Student: How does a binder grip a site made of loops and short stretches of strand, where a proline and a few leucines lie among histidines and other polar or charged side chains? The target is a bacterial multi-ubiquitin domain-containing protein, and the binder is a 93-residue minibinder.

Target sequence: MSTQNENAAGGGARGKPPSSKLVEIEVNGNPVEMAKEEASGLEVKQAAIAQGVNIQANFVLQQELPNGSSKIIGDDDPVHLHKHLRFTAIAPDDNS

Starting binder: SEERLKRLIRRVLEEESPERRARYARELLEEILIFIAEDPGFGDLSDAEKARIRAMSDEDIIAAARRAYEENGGVIDPYASAYIIVYVAFRAR

Predicted starting complex, target first:
């Protein structure tokens, strides 16, 4: 009787060093998985929306910088992603 | 310079001689400053902010590099390491 082991080592990501699967960032305190190491600000917001974060694509995205300040990330601005990044997205209009 | 940064991080993490490790830590810091000047995702740091980063002790640089390595699951990620080292320079005071 033969038994089949599925010890298939996962095929590593080709070309680029992998994160172990995805890059996890935060948007408004919610974890968001990104499938790539570089994304535009719009792509960050779109990924957050697709993963259930309560924001809209026209919100203003800000990245927390390591010096304690924040930087507004335009929709077309590239961002290199790594697991320590935290973003906030806030509505552009005041609805109070 | 991403590759050079990764090599310096590895040296800091692996070097057993305290004297050589301290020299690698200082080299790593200077390479980080070059790296972040070329990458808009770290913001435009003022000369005063760069001086603040350069004021980090060798021990703090080494500890921050190890923290980034450990928090990144035992993988050397030069962007994460640069982020954590700069973060420590401004948060640890």
């Amino acid at each position: 009787m033969s038994t089949q082991n599925e010890n298939a080592a996962g095929g590593g990501a080709r070309g680029k060093p992998p994160s172990s699967k995805l890059v996890e960032i935060e948007v408004n305190g919610n974890p968001v998985e990104m499938a790539k190491e570089e994304a535009s600000g719009l792509e960050v917001k779109q990924a957050a929306i697709a993963q259930g974060v309560n924001i809209q694509a026209n919100f203003v995205l800000q990245q927390e910088l390591p010096n304690g300040s924040s930087k507004i990330i335009g929709d077309d601005d590239p961002v290199h992603l790594h697991k320590h990044l935290r973003f906030t997205a806030i509505a552009p209009d005041d609805n109070s | 310079s991403e590759e050079r940064l990764k090599r310096l991080i590895r040296r800091v993490l692996e070097e057993e001689s305290p004297e050589r490790r301290a020299r690698y830590a200082r080299e790593l810091l200077e390479e980080i400053l070059i790296f972040i000047a070329e990458d808009p995702g770290f913001g435009d740091l003022s000369d005063a902010e760069k001086a603040r980063i350069r004021a980090m002790s060798d021990e703090d640089i080494i500890a921050a590099a190890r923290r980034a390595y450990e928090e990144n699951g035992g993988v050397i990620d030069p962007y994460a390491s640069a982020y954590i080292i700069v973060y420590v320079a401004f948060r640890a005071r």

Tutor: It has to cover the nonpolar surface while compensating the polar groups it takes out of water. All the structures and effects we discuss are a model's predictions, plausible but untested by experiment. Each variant is compared with the baseline, the best design up to that point.

Student: What does Glu71Arg do, in the binder's helix 4?

Tutor: It is predicted to be deleterious. Glu71 makes a backbone hydrogen bond to target Lys83 and rests against target His84, whereas the variant has no reliable binding pose. A positive charge may be unwelcome near that lysine.

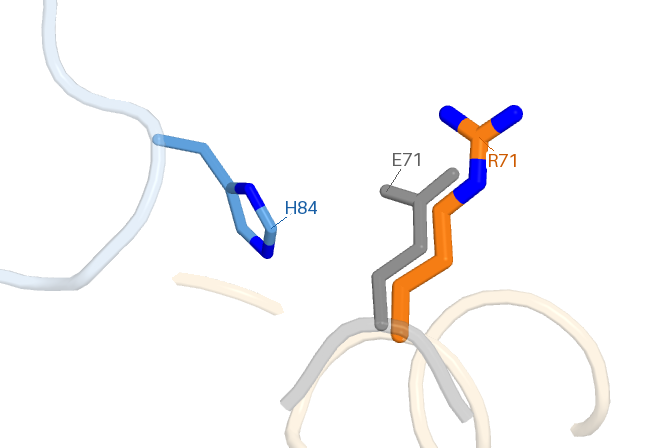
Glu71Arg beside target His84, with the old side chain in gray, the new one in orange and the target in blue. These views use one predicted model apiece and draw its polar contacts as dashes; the discussion ignores those that don't recur across predictions.

Student: And Phe90Lys, in helix 5?

Tutor: That variant is predicted to bind more weakly. The phenyl ring lies against target Asn67, and with lysine the model cannot settle on a complex. A charged tip is probably a poor replacement for that nonpolar cover.

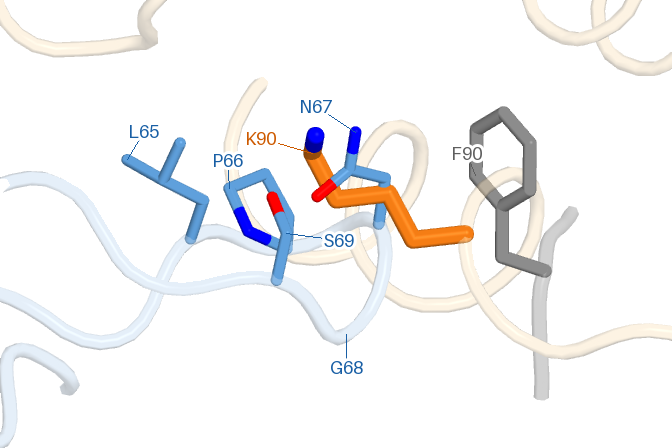
Phe90Lys laid onto the earlier design's pose, with target residues Leu65 through Ser69.

Student: What about Glu71Phe?

Tutor: The calculation disfavors it. An aromatic ring could in principle stack on target His84, which the glutamate touches, but no dependable arrangement emerges. Added positive charge is therefore unlikely to be the whole problem at this position.

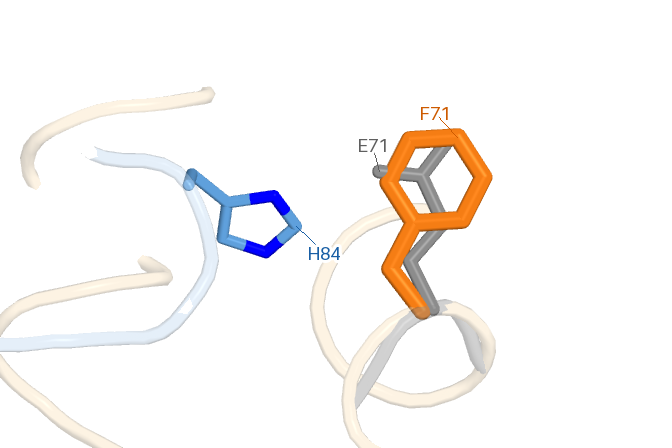
Glu71Phe superimposed on the earlier design's pose, next to target His84.

Student: How does Phe42Gln fare, in the loop before helix 3?

Tutor: It is expected to hurt. Phe42 sits against target Pro66, and with glutamine the binder's placement becomes uncertain. Aromatic faces pair well with proline rings, something a polar amide probably cannot reproduce.

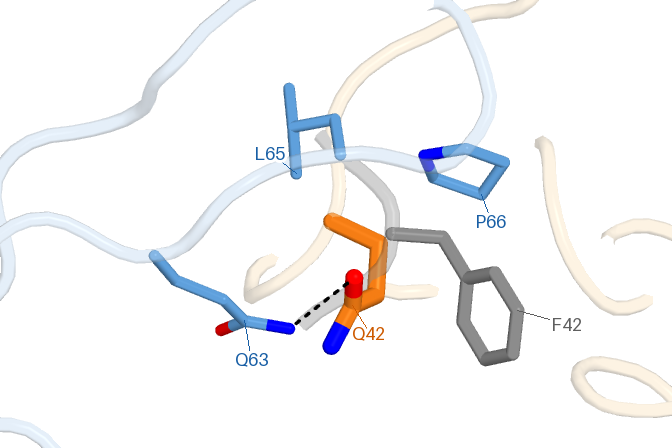
Phe42Gln with target Gln63, Leu65 and Pro66.

Student: What happens with Ala80Met, in helix 5?

Tutor: This variant is predicted to bind more tightly and becomes the baseline. Alanine touches only target His82, while methionine reaches target Lys83 too. The longer, flexible side chain seems to cover enough extra surface to outweigh the lost packing of binder Glu71 against target His84.

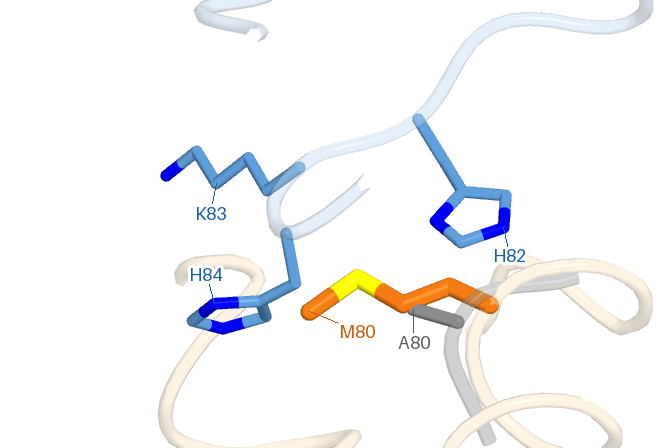
Ala80Met with target His82, Lys83 and His84.

Student: And Met80Tyr at that same position?

Tutor: It is strongly disfavored by the calculation. Methionine's fit against target His82 and Lys83 gives way to an unresolved pose. Size alone is apparently not enough, and a broad, rigid ring may not adapt as a flexible chain does.

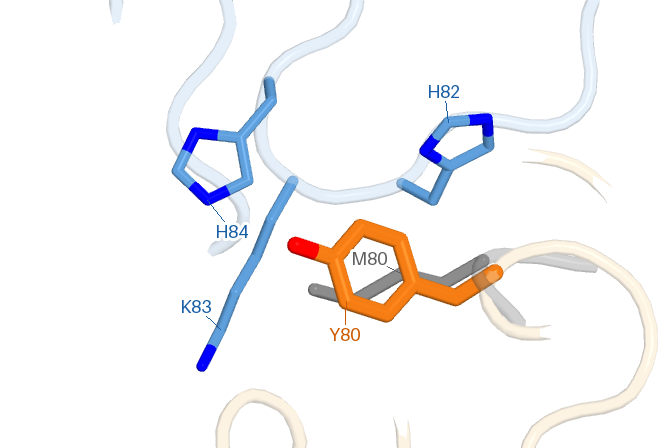
Met80Tyr with target His82, Lys83 and His84.

Student: What does Tyr83Met do, a turn further along?

Tutor: Binding is predicted to be much weaker. Tyr83 contacts target Pro66, His82 and Leu85 and hydrogen-bonds to the backbone of target Glu64. Methionine has neither the ring nor the hydroxyl, which may be why no convincing complex forms.

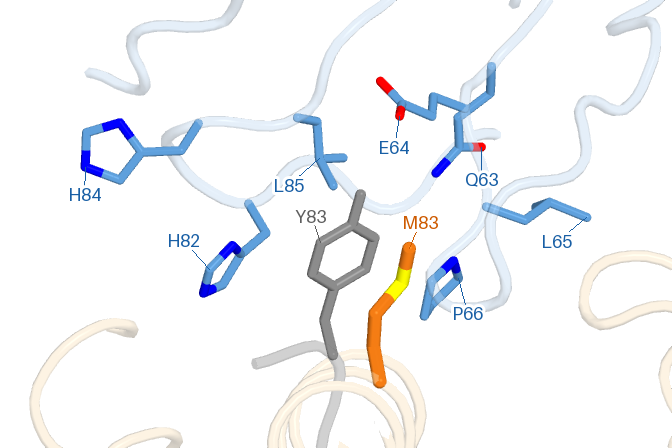
Tyr83Met among target residues including Glu64, Pro66, His82 and Leu85.

Student: How does Phe90Lys behave now that the binder carries Met80?

Tutor: Here it is expected to hurt badly. The baseline still lays Phe90 against target Asn67, and lysine again leaves the docking uncertain. Met80 does not appear to compensate.

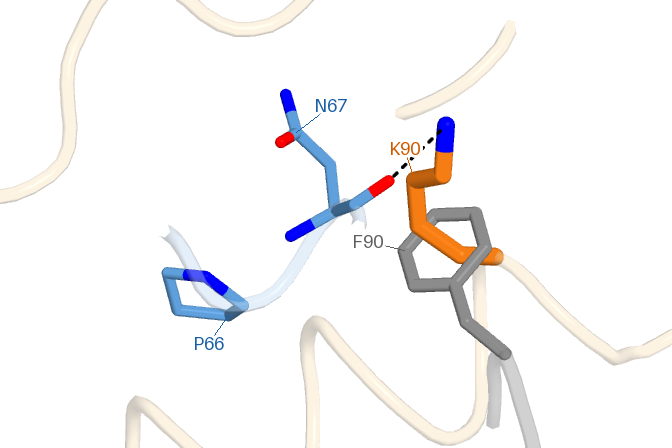
Phe90Lys with target Pro66 and Asn67.

Student: What about Glu71Asn?

Tutor: The substitution is predicted to be deleterious. In this baseline, Glu71 hydrogen-bonds to target His84 as well as making its backbone bond to target Lys83. Asparagine gives no trustworthy pose, perhaps because it lacks glutamate's reach and charge.

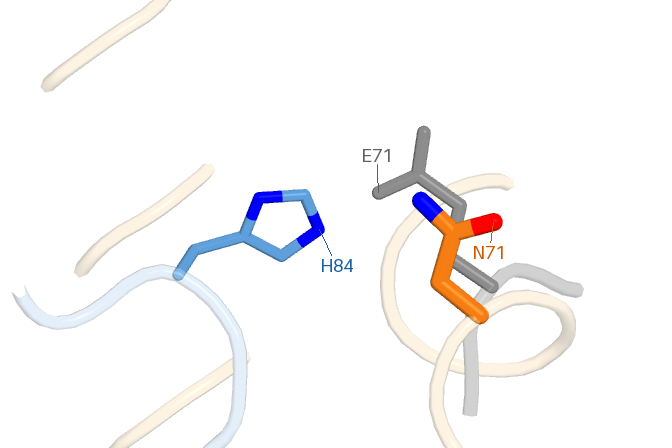
Glu71Asn beside target His84.

Student: And Tyr87Glu, in helix 5?

Tutor: This variant is predicted to bind much more tightly, so the baseline now carries Ala80Met/Tyr87Glu. Tyrosine only leans on target Pro66. Glutamate keeps that contact and adds a salt bridge to target Arg86 and a hydrogen bond to target His84. That histidine also gains packing from binder Met80 and Tyr83, while losing its hydrogen bond to binder Glu71. The new charge pair is a likely source of the gain.

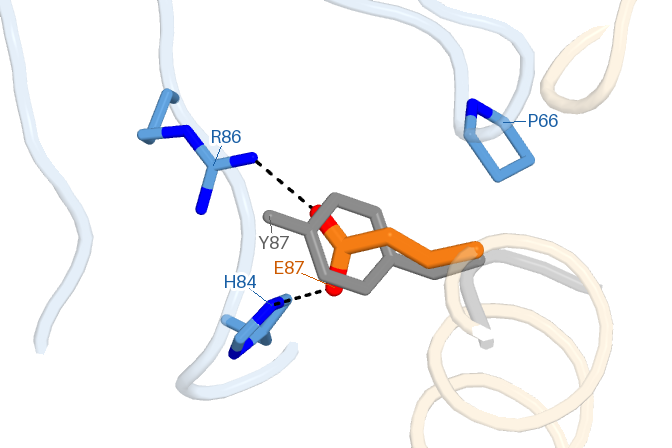
Tyr87Glu with target Pro66, His84 and Arg86.

Student: What does Phe35Leu do, in helix 2?

Tutor: It is predicted to be neutral and is not carried forward. Neither side chain makes lasting contact with the target, so the interface has little reason to respond.

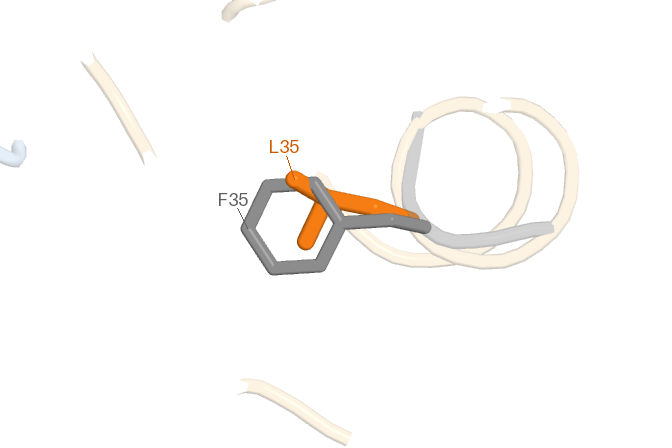
Phe35Leu, with no target residue near enough to be drawn.

Student: How about Phe90Met?

Tutor: Predicted binding is about the same, and Phe90 stays. Methionine lies against target Asn67 as the ring does. Taken with the lysine variants, this suggests the position needs nonpolar bulk, which need not be aromatic.

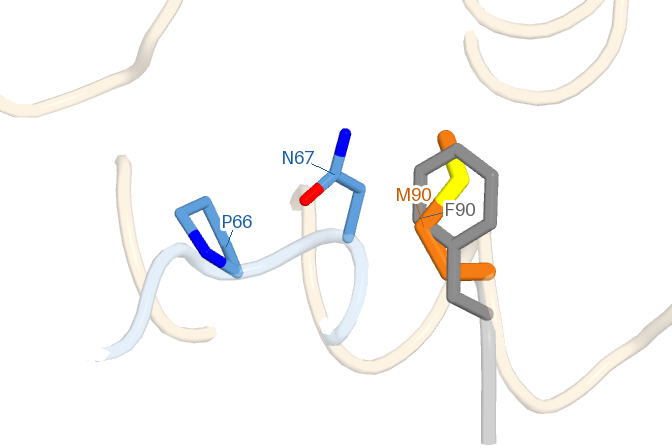
Phe90Met with target Pro66 and Asn67.

Student: What happens with Asn72Arg, in helix 4?

Tutor: The calculation disfavors it. Asn72 only grazes target Lys83. Arginine forms a salt bridge with target Glu37, but binder Glu71 loses its backbone hydrogen bond to target Lys83. A new charge pair may be worth less than the contact it disturbs.

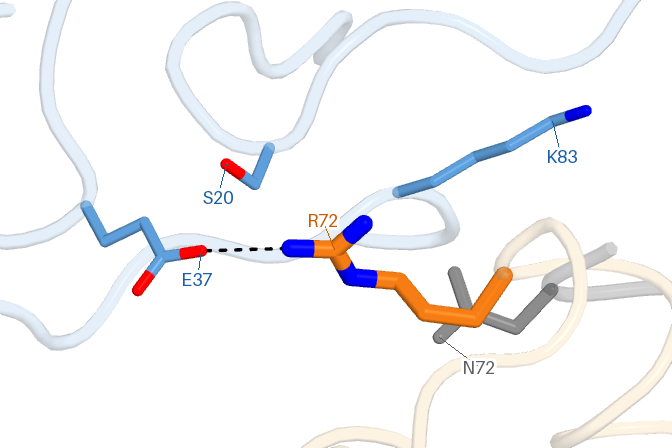
Asn72Arg with target Ser20, Glu37 and Lys83.

Student: And Glu87Asp?

Tutor: It is predicted to be strongly deleterious. Aspartate keeps the charge but is one methylene shorter. It hardly reaches target Pro66 and makes neither the bridge to target Arg86 nor the bond to target His84. Binder Tyr83 also loses its hold on target Glu64 and Leu65, and binder Met80 leaves target His84. New contacts from binder Asp77 and Phe90 do not make up the difference, so reach seems to be essential here.

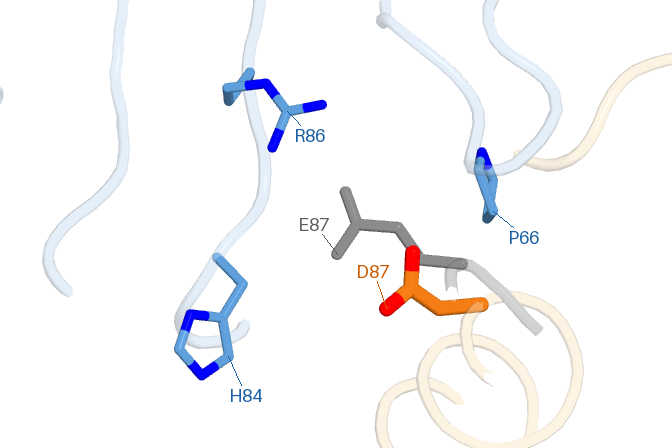
Glu87Asp with target Pro66, His84 and Arg86.

Student: What about Ile84Asn, in helix 5?

Tutor: It is expected to help, and it joins the baseline. Isoleucine rests on target His84, whereas asparagine has no persistent target contact. Binder Met80, Tyr83 and Glu87 let go of that histidine too. These losses do not explain the gain, though they suggest that those contacts are dispensable.

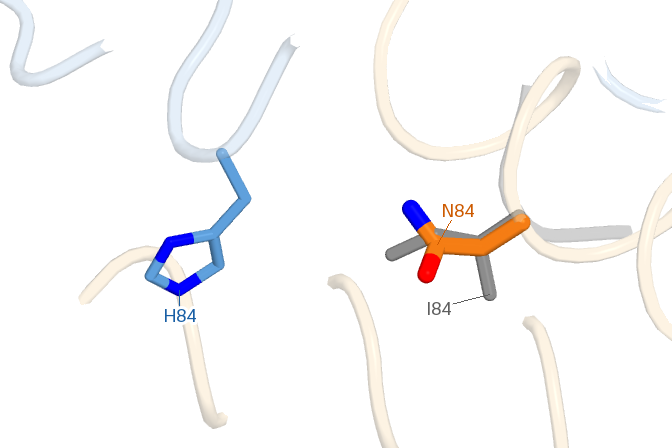
Ile84Asn beside target His84.

Student: How does Glu71Ala fare?

Tutor: This variant is predicted to bind far more weakly. The backbone bond to target Lys83 disappears, and alanine finds no stable partner. Binder Tyr79 leaves target His80, and binder Met80 trades target His82 for His84. Binder Asp77 no longer sits near the like-charged target Glu37, but that is no rescue. The Glu71 side chain may help position this whole region.

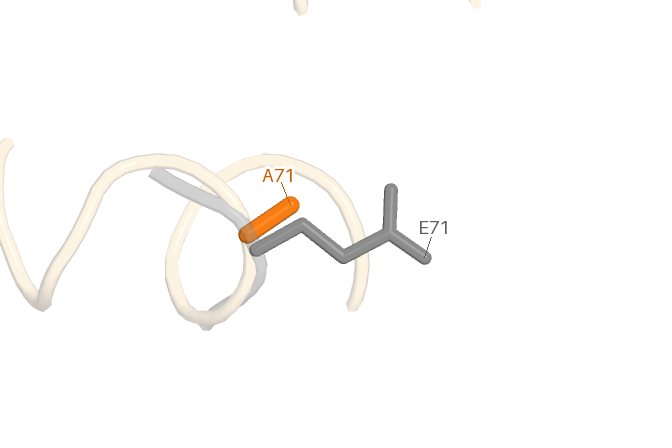
Glu71Ala, with the old binder laid onto the new pose and no target residue close enough to be drawn.

Student: And Glu49Arg, in helix 3?

Tutor: It is expected to hurt a great deal. Glu49 hydrogen-bonds to target Asn67, while the arginine variant cannot be placed with confidence. Exchanging a hydrogen-bond acceptor for a longer, positive donor probably spoils that pairing.

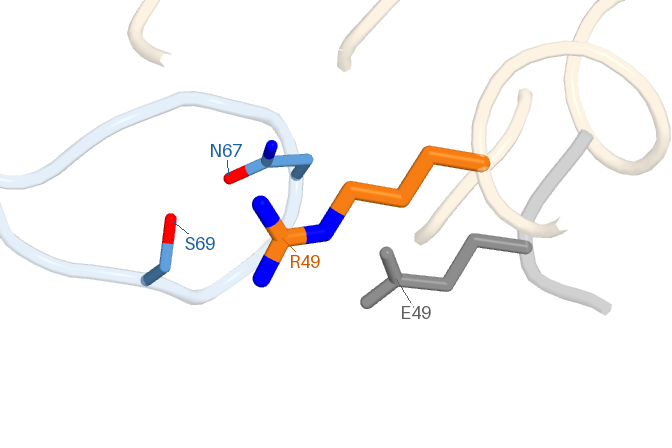
Glu49Arg with target Asn67 and Ser69.

Student: What does Phe42Arg do?

Tutor: The calculation strongly disfavors it. The ring that meets target Pro66 is gone, and no well-defined complex remains. As with glutamine, a polar side chain seems ill suited to this spot.

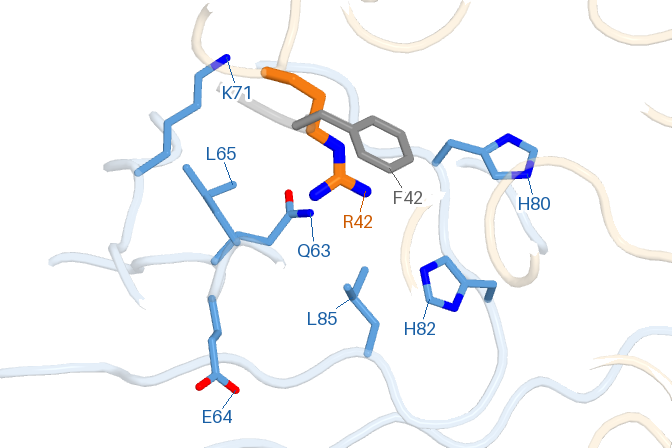
Phe42Arg laid onto the earlier design's pose, with target residues including Gln63, Leu65, Lys71 and His82.

Student: Which design comes out best overall?

Tutor: The one carrying Ala80Met/Tyr87Glu/Ile84Asn. It is predicted to bind much more tightly than the starting binder, and its interface is modelled with confidence.

Final binder: SEERLKRLIRRVLEEESPERRARYARELLEEILIFIAEDPGFGDLSDAEKARIRAMSDEDIIAAARRAYEENGGVIDPYMSAYNIVEVAFRAR

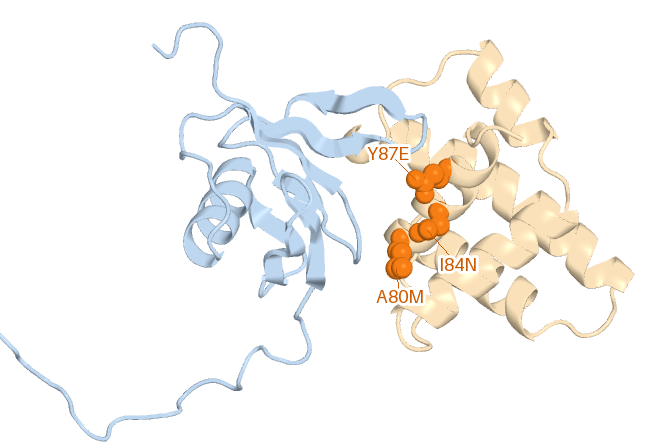
The whole final complex, with the target in pale blue, the binder in pale orange and the side chains of Ala80Met/Tyr87Glu/Ile84Asn as orange spheres.

Student: So what does this target want from a binder?

Tutor: The predictions favor surrounding target Pro66 with binder Phe42, Tyr83, Val86 and Glu87. The aromatic side chains are preferred at binder positions 42 and 83, where the tyrosine also bonds to the target backbone. Position 87 favors an acid long enough to reach target Arg86. Position 80 favors a flexible, nonpolar chain across target His82 and Lys83, and position 84 does better with asparagine than isoleucine, for unclear reasons.

Around that center, target Asn67 takes a hydrogen bond from binder Glu49 and nonpolar cover from binder Leu45 and either phenylalanine or methionine at position 90. Binder Glu71 is favored over every replacement tried. Binder Pro40 and Gly41 add backbone hydrogen bonds, and binder Tyr79 covers target His80 and His82, though no variant tests these positions.

The predictions argue against glutamine or arginine at binder position 42, positive charges at 49, 71, 72 or 90, tyrosine at 80 and a shortened acid at 87. Many of those variants lack a reliable pose, so the reasons remain inferences. Overall, the calculation favors new contacts that leave the packing around target Pro66 and the backbone hydrogen bonds intact.